Designing an antibody Fv against Rpo4

A glutamate followed directly by three lysines is the most distinctive residue of this site on Rpo4, a DNA-directed RNA polymerase subunit from TACK group archaea. It sits in a helix, with a short loop and other helical residues completing the surface. All complexes here were modeled, so both structures and binding outcomes are predictions rather than measurements.

Target sequence: MEKKIIKRPITMAEAKEILERINFEEADQIQKRTIDYLIKFTKIDSKKAQKIKERLIKEAELTEEEAIEVINIFPASIMELNTIIAGWKKIFSTEKKKLILNILKEEKSKGE

Starting Fv: VH: QVQLQHSGGGLEQPGGSLRISCAASGFTFSTSSLSWVRQAPGKGLQWVSTIIGSGSSTHYADSVRGRFTVSRDTSKNMVYLQMNSLRVEDTALYYCVKPADNGSFWGQGTLVTVSS VL: DIQMTQSPATLSVSPGETVTLSCRASQSVGNELAWYRHKAGQAPMILVSGGSRRASGAPARFSGSGYGTEFTLTITSLQSEDFAVYYCLQDLDDPETFGQGTKVEVK

Binder residues carry HC (heavy chain) or LC (light chain), and all others belong to the target. Numbering is sequential along each chain, not an antibody scheme. Each variant was built on and compared with the working design, meaning the best one up to that point.

1. The HC Pro99→Asn + LC Asp91→Leu variant was predicted to bind less strongly than the starting Fv. HC Pro99, in CDR-H3, had rested against Glu95. LC Asp91, in CDR-L3, had hydrogen-bonded to Thr94 and, through its backbone, to Lys98. The variant could not be placed reliably on the target, so its contacts were unknown and neither substitution could be singled out. It was dropped.

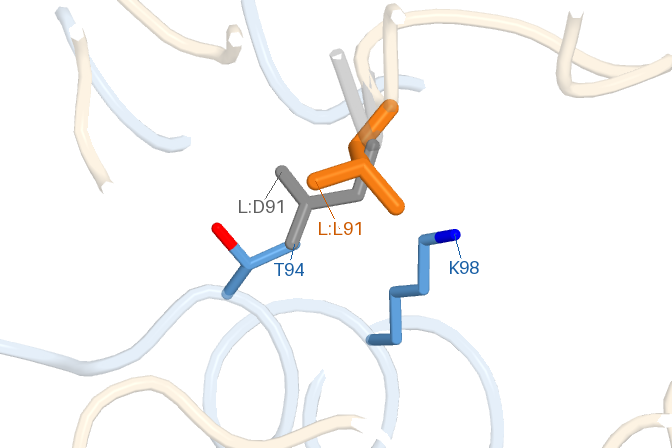
LC Asp91→Leu beside target Thr94 and Lys98, with the old side chain gray, the new one orange and target residues blue. Only one of the repeated predictions is pictured each time, with dashes for its possible hydrogen bonds; some don't hold up in repeat predictions, and the text doesn't count them.

2. Once LC Asp91→Gln was made, the predicted interaction was greatly strengthened. The glutamine stayed against Thr94 and kept the backbone bond to Lys98, but its side chain now hydrogen-bonded to Glu95 instead of Thr94. A longer, neutral amide can donate a hydrogen bond to a carboxylate that aspartate would repel, which likely explained the gain. This became the working design.

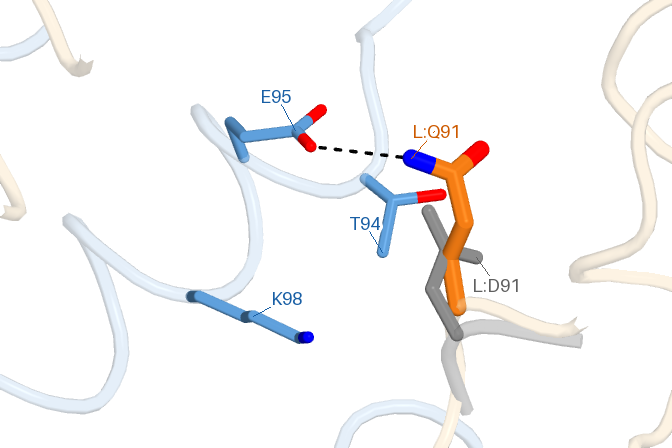
LC Asp91→Gln with target Thr94, Glu95 and Lys98.

3. The modeled interface after HC Ala100→Gly + LC Gly30→His was plausibly less stable. HC position 100 still only grazed Ser93, and now Glu95 too, while the histidine in CDR-L1 settled against Met79, which the glycine had hardly reached. However, LC Gln91 lost its hydrogen bond to Glu95. That loss may have outweighed the extra packing, and the pair was discarded.

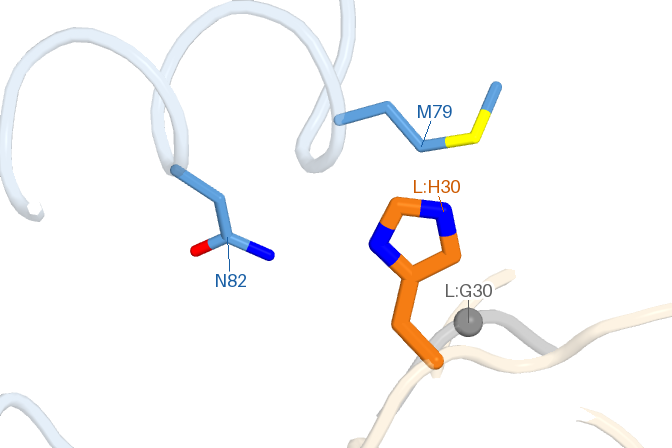
LC Gly30→His with target Met79 and Asn82.

4. Let's talk about HC Asn102→Thr + LC Val29→Gly. The pair hurt predicted binding badly and was not kept. The threonine gave up the asparagine's contact with Ile91, while LC position 29 stayed marginal, near Met79. HC Asp101 gained a hydrogen bond to Ser93 but lost its salt bridge to Lys96, LC Glu32 lost its bond to Asn82, and HC Thr31 left Glu59. Such scattered changes suggested that the whole Fv had shifted, perhaps because the valine had been supporting CDR-L1.

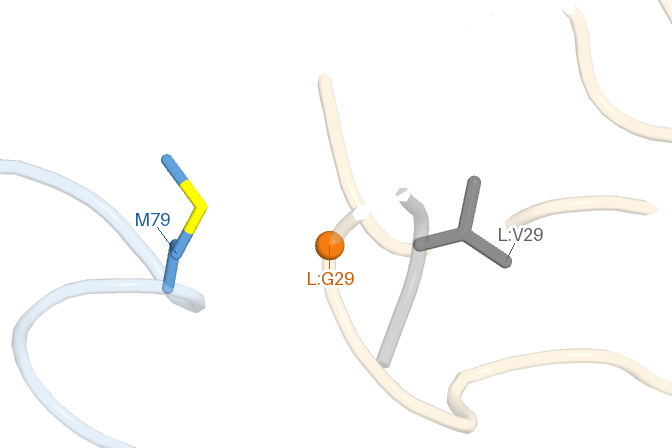
LC Val29→Gly near target Met79, with the old binder laid onto the new pose.

5. With HC Ser33→Asn + LC Glu32→Arg in place, the binder was predicted to fall far short of the working design. No trustworthy pose emerged, and it was set aside. HC Ser33 had lain against Glu95. LC Glu32 had touched Ile78, hydrogen-bonded to Asn82 and Thr94, and formed a salt bridge with Lys97. Putting a positive charge beside that lysine was a likely problem, although the HC substitution could have contributed.

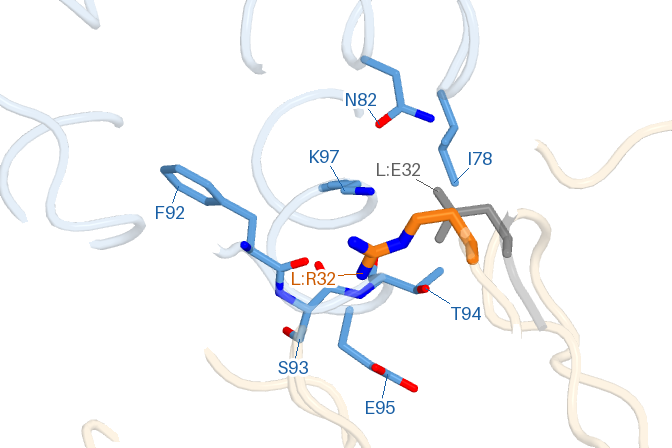
LC Glu32→Arg laid onto the earlier design's pose, with nearby target residues including Ile78, Asn82, Thr94 and Lys97.

6. For predicted binding, HC Ile52→Asp + LC Asp94→Asn was highly detrimental, and it was rejected. HC Ile52, in CDR-H2, had packed against Lys98 and Leu99, and LC Asp94 had made a salt bridge with Lys98. The variant's placement was too uncertain to read contacts from. A carboxylate is a poor partner for a leucine side chain, but its effect could not be separated from the loss of the LC charge.

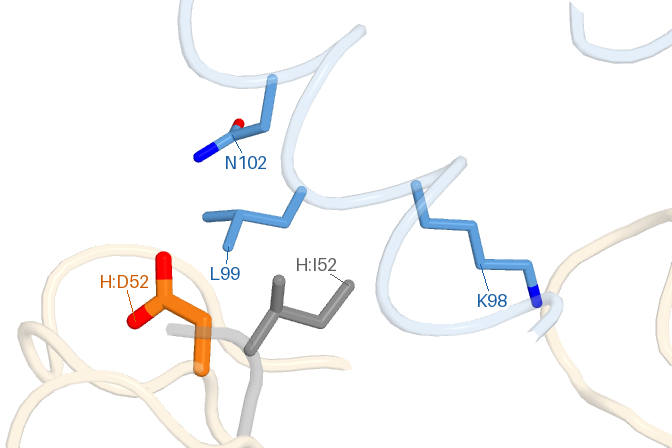
HC Ile52→Asp laid onto the earlier design's pose, with target Lys98, Leu99 and Asn102.

7. The HC Pro99→Leu + LC Arg53→Gly variant was expected to bind much less strongly. The leucine met Glu95 as the proline had, but the glycine in CDR-L2 had no side chain to replace the arginine's packing against Ile91. New hydrogen bonds from HC Asp101 to Ser93 did not compensate. Uncovering Ile91, removing proline's restraint on CDR-H3, or both may have been responsible. Neither substitution was retained.

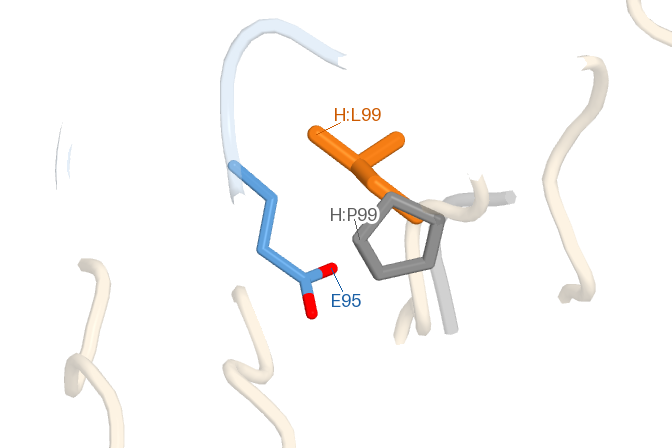
HC Pro99→Leu beside target Glu95.

8. Once HC Ser54→Leu was made, the modeled interaction was severely undermined, so the serine stayed. It had only brushed Arg55 and Glu59, and the leucine found no consistent partner. Although HC Asp101 gained a bond to Ser93, HC Ile52 lost Leu99, and LC Gln91 lost its hydrogen bonds to Glu95 and Lys98. A bulky hydrophobic group at this charged edge seemed to disturb the fit well beyond CDR-H2.

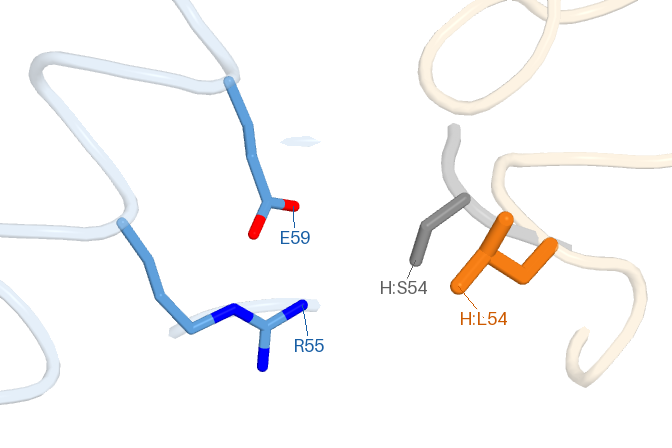
HC Ser54→Leu with target Arg55 and Glu59.

9. The modeled interface after HC Thr31→Tyr + LC Arg53→Tyr was plausibly more stable. HC Tyr31, in CDR-H1, kept the threonine's contact with Glu59 and also reached Lys58, while LC Tyr53 took over the packing against Ile91. HC Ile52 added contact with Glu95, and HC Asp101 with Phe92. Aromatic rings offer broad surfaces to both a hydrophobic residue and the carbon stems of charged ones, so either tyrosine may have helped. Both entered the working design.

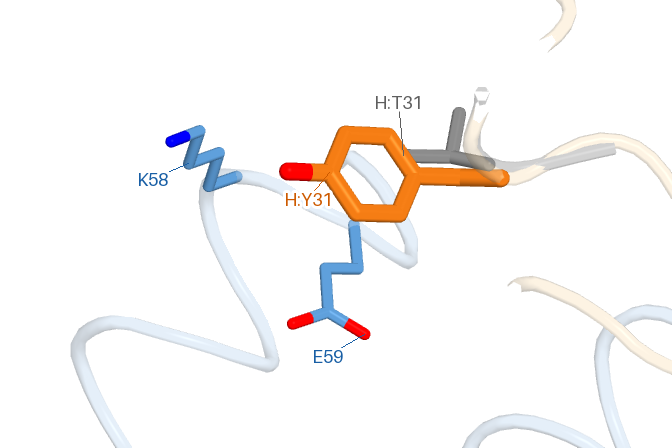
HC Thr31→Tyr with target Lys58 and Glu59.

10. Let's talk about HC Tyr31→Arg + HC Pro99→Lys. Together they hurt predicted binding greatly. The arginine stayed against Glu59, hydrogen-bonded to the Lys58 backbone and formed a salt bridge with Glu61, while the lysine lay against Glu95 without forming one. HC Asp101 gained a bond to the Ser93 backbone. Against that, HC Ile52 and LC Gln91 lost their contacts with Glu95, and HC Asn102 left Ile91. New polar contacts apparently could not pay for a poorer central fit, and the variant was dropped.

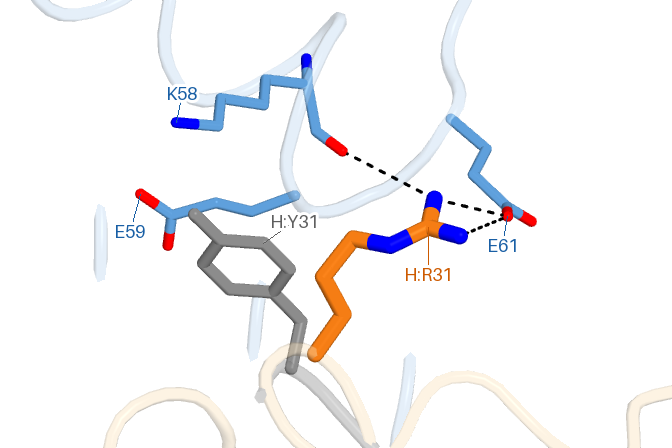
HC Tyr31→Arg with target Lys58, Glu59 and Glu61.

11. With HC Ile52→Val in place, the binder was expected to underperform the working design by a wide margin. Isoleucine had spanned Glu95, Lys98 and Leu99, whereas valine reached only Leu99, and the bond from LC Gln91 to Glu95 disappeared as well. Valine is just one carbon smaller, so this position seemed to need reach as well as hydrophobicity. The isoleucine was kept.

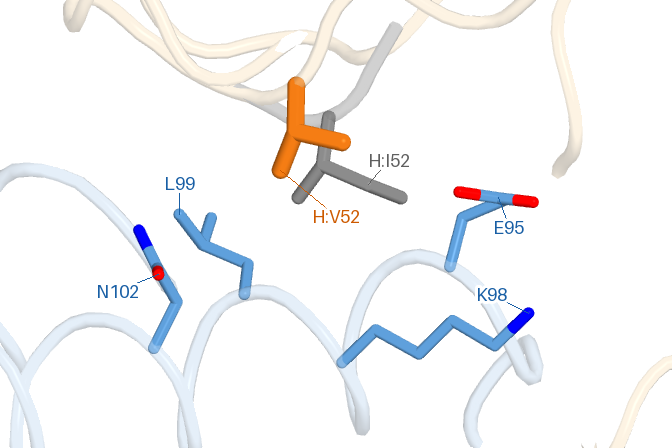
HC Ile52→Val with target Glu95, Lys98, Leu99 and Asn102.

12. For predicted binding, HC Ala100→Leu was about neutral. Like the alanine, the leucine only skimmed Ser93, so its extra bulk apparently found nothing to cover. Neighboring HC Asp101 lost contact with Phe92 and came near the like-charged Glu61, with no evident net cost. The working design kept its alanine.

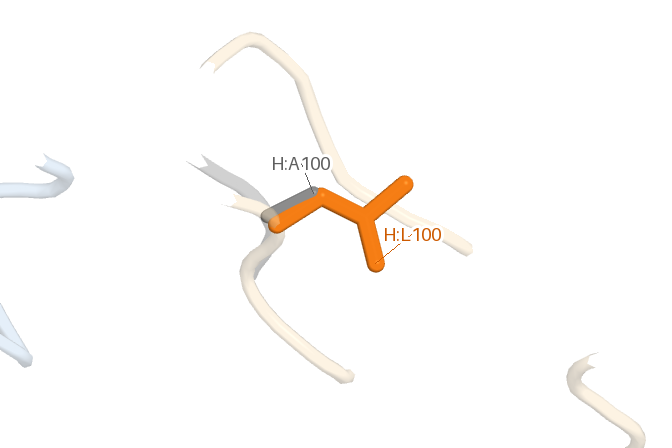
HC Ala100→Leu, with no target residue close enough to be drawn.

13. The LC Asn31→Gln + LC Asp94→Tyr variant was predicted to bind more strongly. LC position 31 exchanged a hydrogen bond to Asn82 for packing against it, and LC Tyr94 lay against Lys98 in place of the aspartate's salt bridge. LC Glu96 also lost its salt bridge to Lys98, but the LC Leu92 backbone gained a hydrogen bond to that lysine, and HC Asp101 formed a backbone-to-backbone bond with Ser93. Exposed salt bridges often contribute little, so packing and backbone bonds may have been the better trade. The pair was carried forward, with the credit unresolved between them.

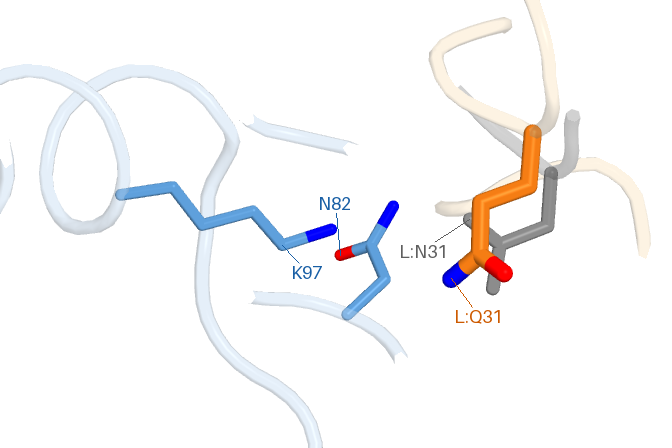
LC Asn31→Gln with target Asn82 and Lys97.

14. Once HC Pro99→Lys + LC Tyr53→Arg was made, the predicted interaction was weakened, and the pair was not adopted. This time the lysine did form a salt bridge with Glu95, and the arginine still met Ile91. HC Ser54 gained hydrogen bonds to Arg55 and Glu59, and HC Ile52 reached target Asn102. Yet HC Ser33 and HC Ile52 both lost Glu95, and the backbone bond between HC Asp101 and Ser93 broke. The lysine may have crowded its neighbors, though losing the tyrosine could also have mattered.

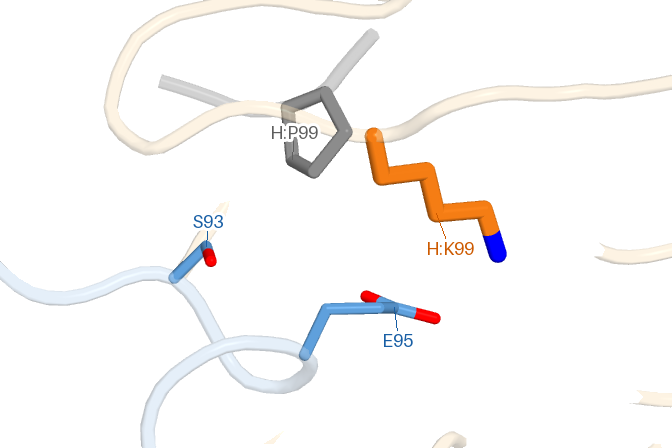
HC Pro99→Lys with target Ser93 and Glu95.

15. The modeled interface after LC Glu32→Asn was plausibly far less stable, and no dependable pose was found. The glutamate had fitted against Ile78, Thr94 and Lys97, with hydrogen bonds to Asn82 and Thr94 and a salt bridge to Lys97. Asparagine is polar but shorter and uncharged. Together with variant 5, this isolated substitution suggested that the position needed glutamate's charge, length or both, and the glutamate stayed.

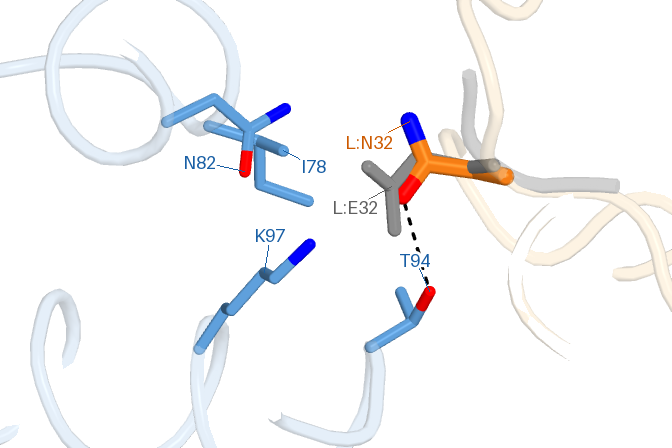
LC Glu32→Asn with target Ile78, Asn82, Thr94 and Lys97.

The best design overall was variant 13, carrying HC Thr31→Tyr + LC Asn31→Gln + LC Arg53→Tyr + LC Asp91→Gln + LC Asp94→Tyr. Its interface was modeled with confidence, and it was predicted to bind far better than the starting Fv.

Final Fv: VH: QVQLQHSGGGLEQPGGSLRISCAASGFTFSYSSLSWVRQAPGKGLQWVSTIIGSGSSTHYADSVRGRFTVSRDTSKNMVYLQMNSLRVEDTALYYCVKPADNGSFWGQGTLVTVSS VL: DIQMTQSPATLSVSPGETVTLSCRASQSVGQELAWYRHKAGQAPMILVSGGSYRASGAPARFSGSGYGTEFTLTITSLQSEDFAVYYCLQQLDYPETFGQGTKVEVK

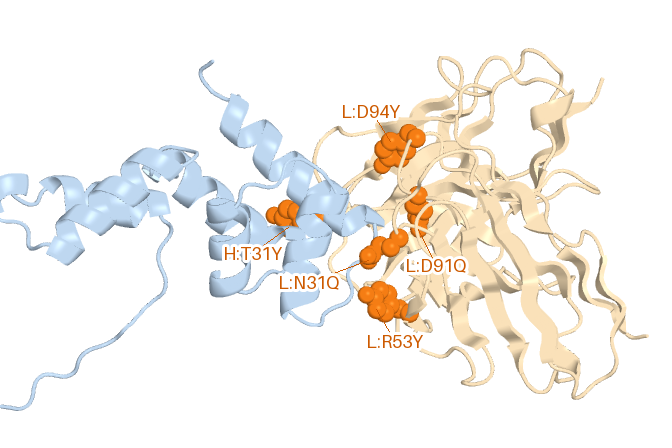
The whole final complex, with the target pale blue, the binder pale orange and side chains that differ from the start as orange spheres.

The predictions favored a close fit around the target stretch from Ile91 to Leu99. Single substitutions gave the clearest guidance: glutamate at LC 32 facing Asn82, Thr94 and Lys97, a neutral hydrogen-bond donor at LC 91 reaching Glu95, and isoleucine at HC 52 spanning Glu95, Lys98 and Leu99. Small, polar serine was preferred to leucine at HC 54, while HC 100 tolerated alanine or leucine.

Paired substitutions gave less certain support for tyrosines at HC 31 against Lys58 and Glu59, LC 53 against Ile91, and LC 94 against Lys98, along with glutamine at LC 31 beside Asn82. Every variant replacing HC Pro99 fared worse, though each carried another substitution. The predictions argued against shortening LC Glu32 or HC Ile52, adding hydrophobic bulk at HC 54, and gaining salt bridges at the expense of the packing and hydrogen bonding around Glu95.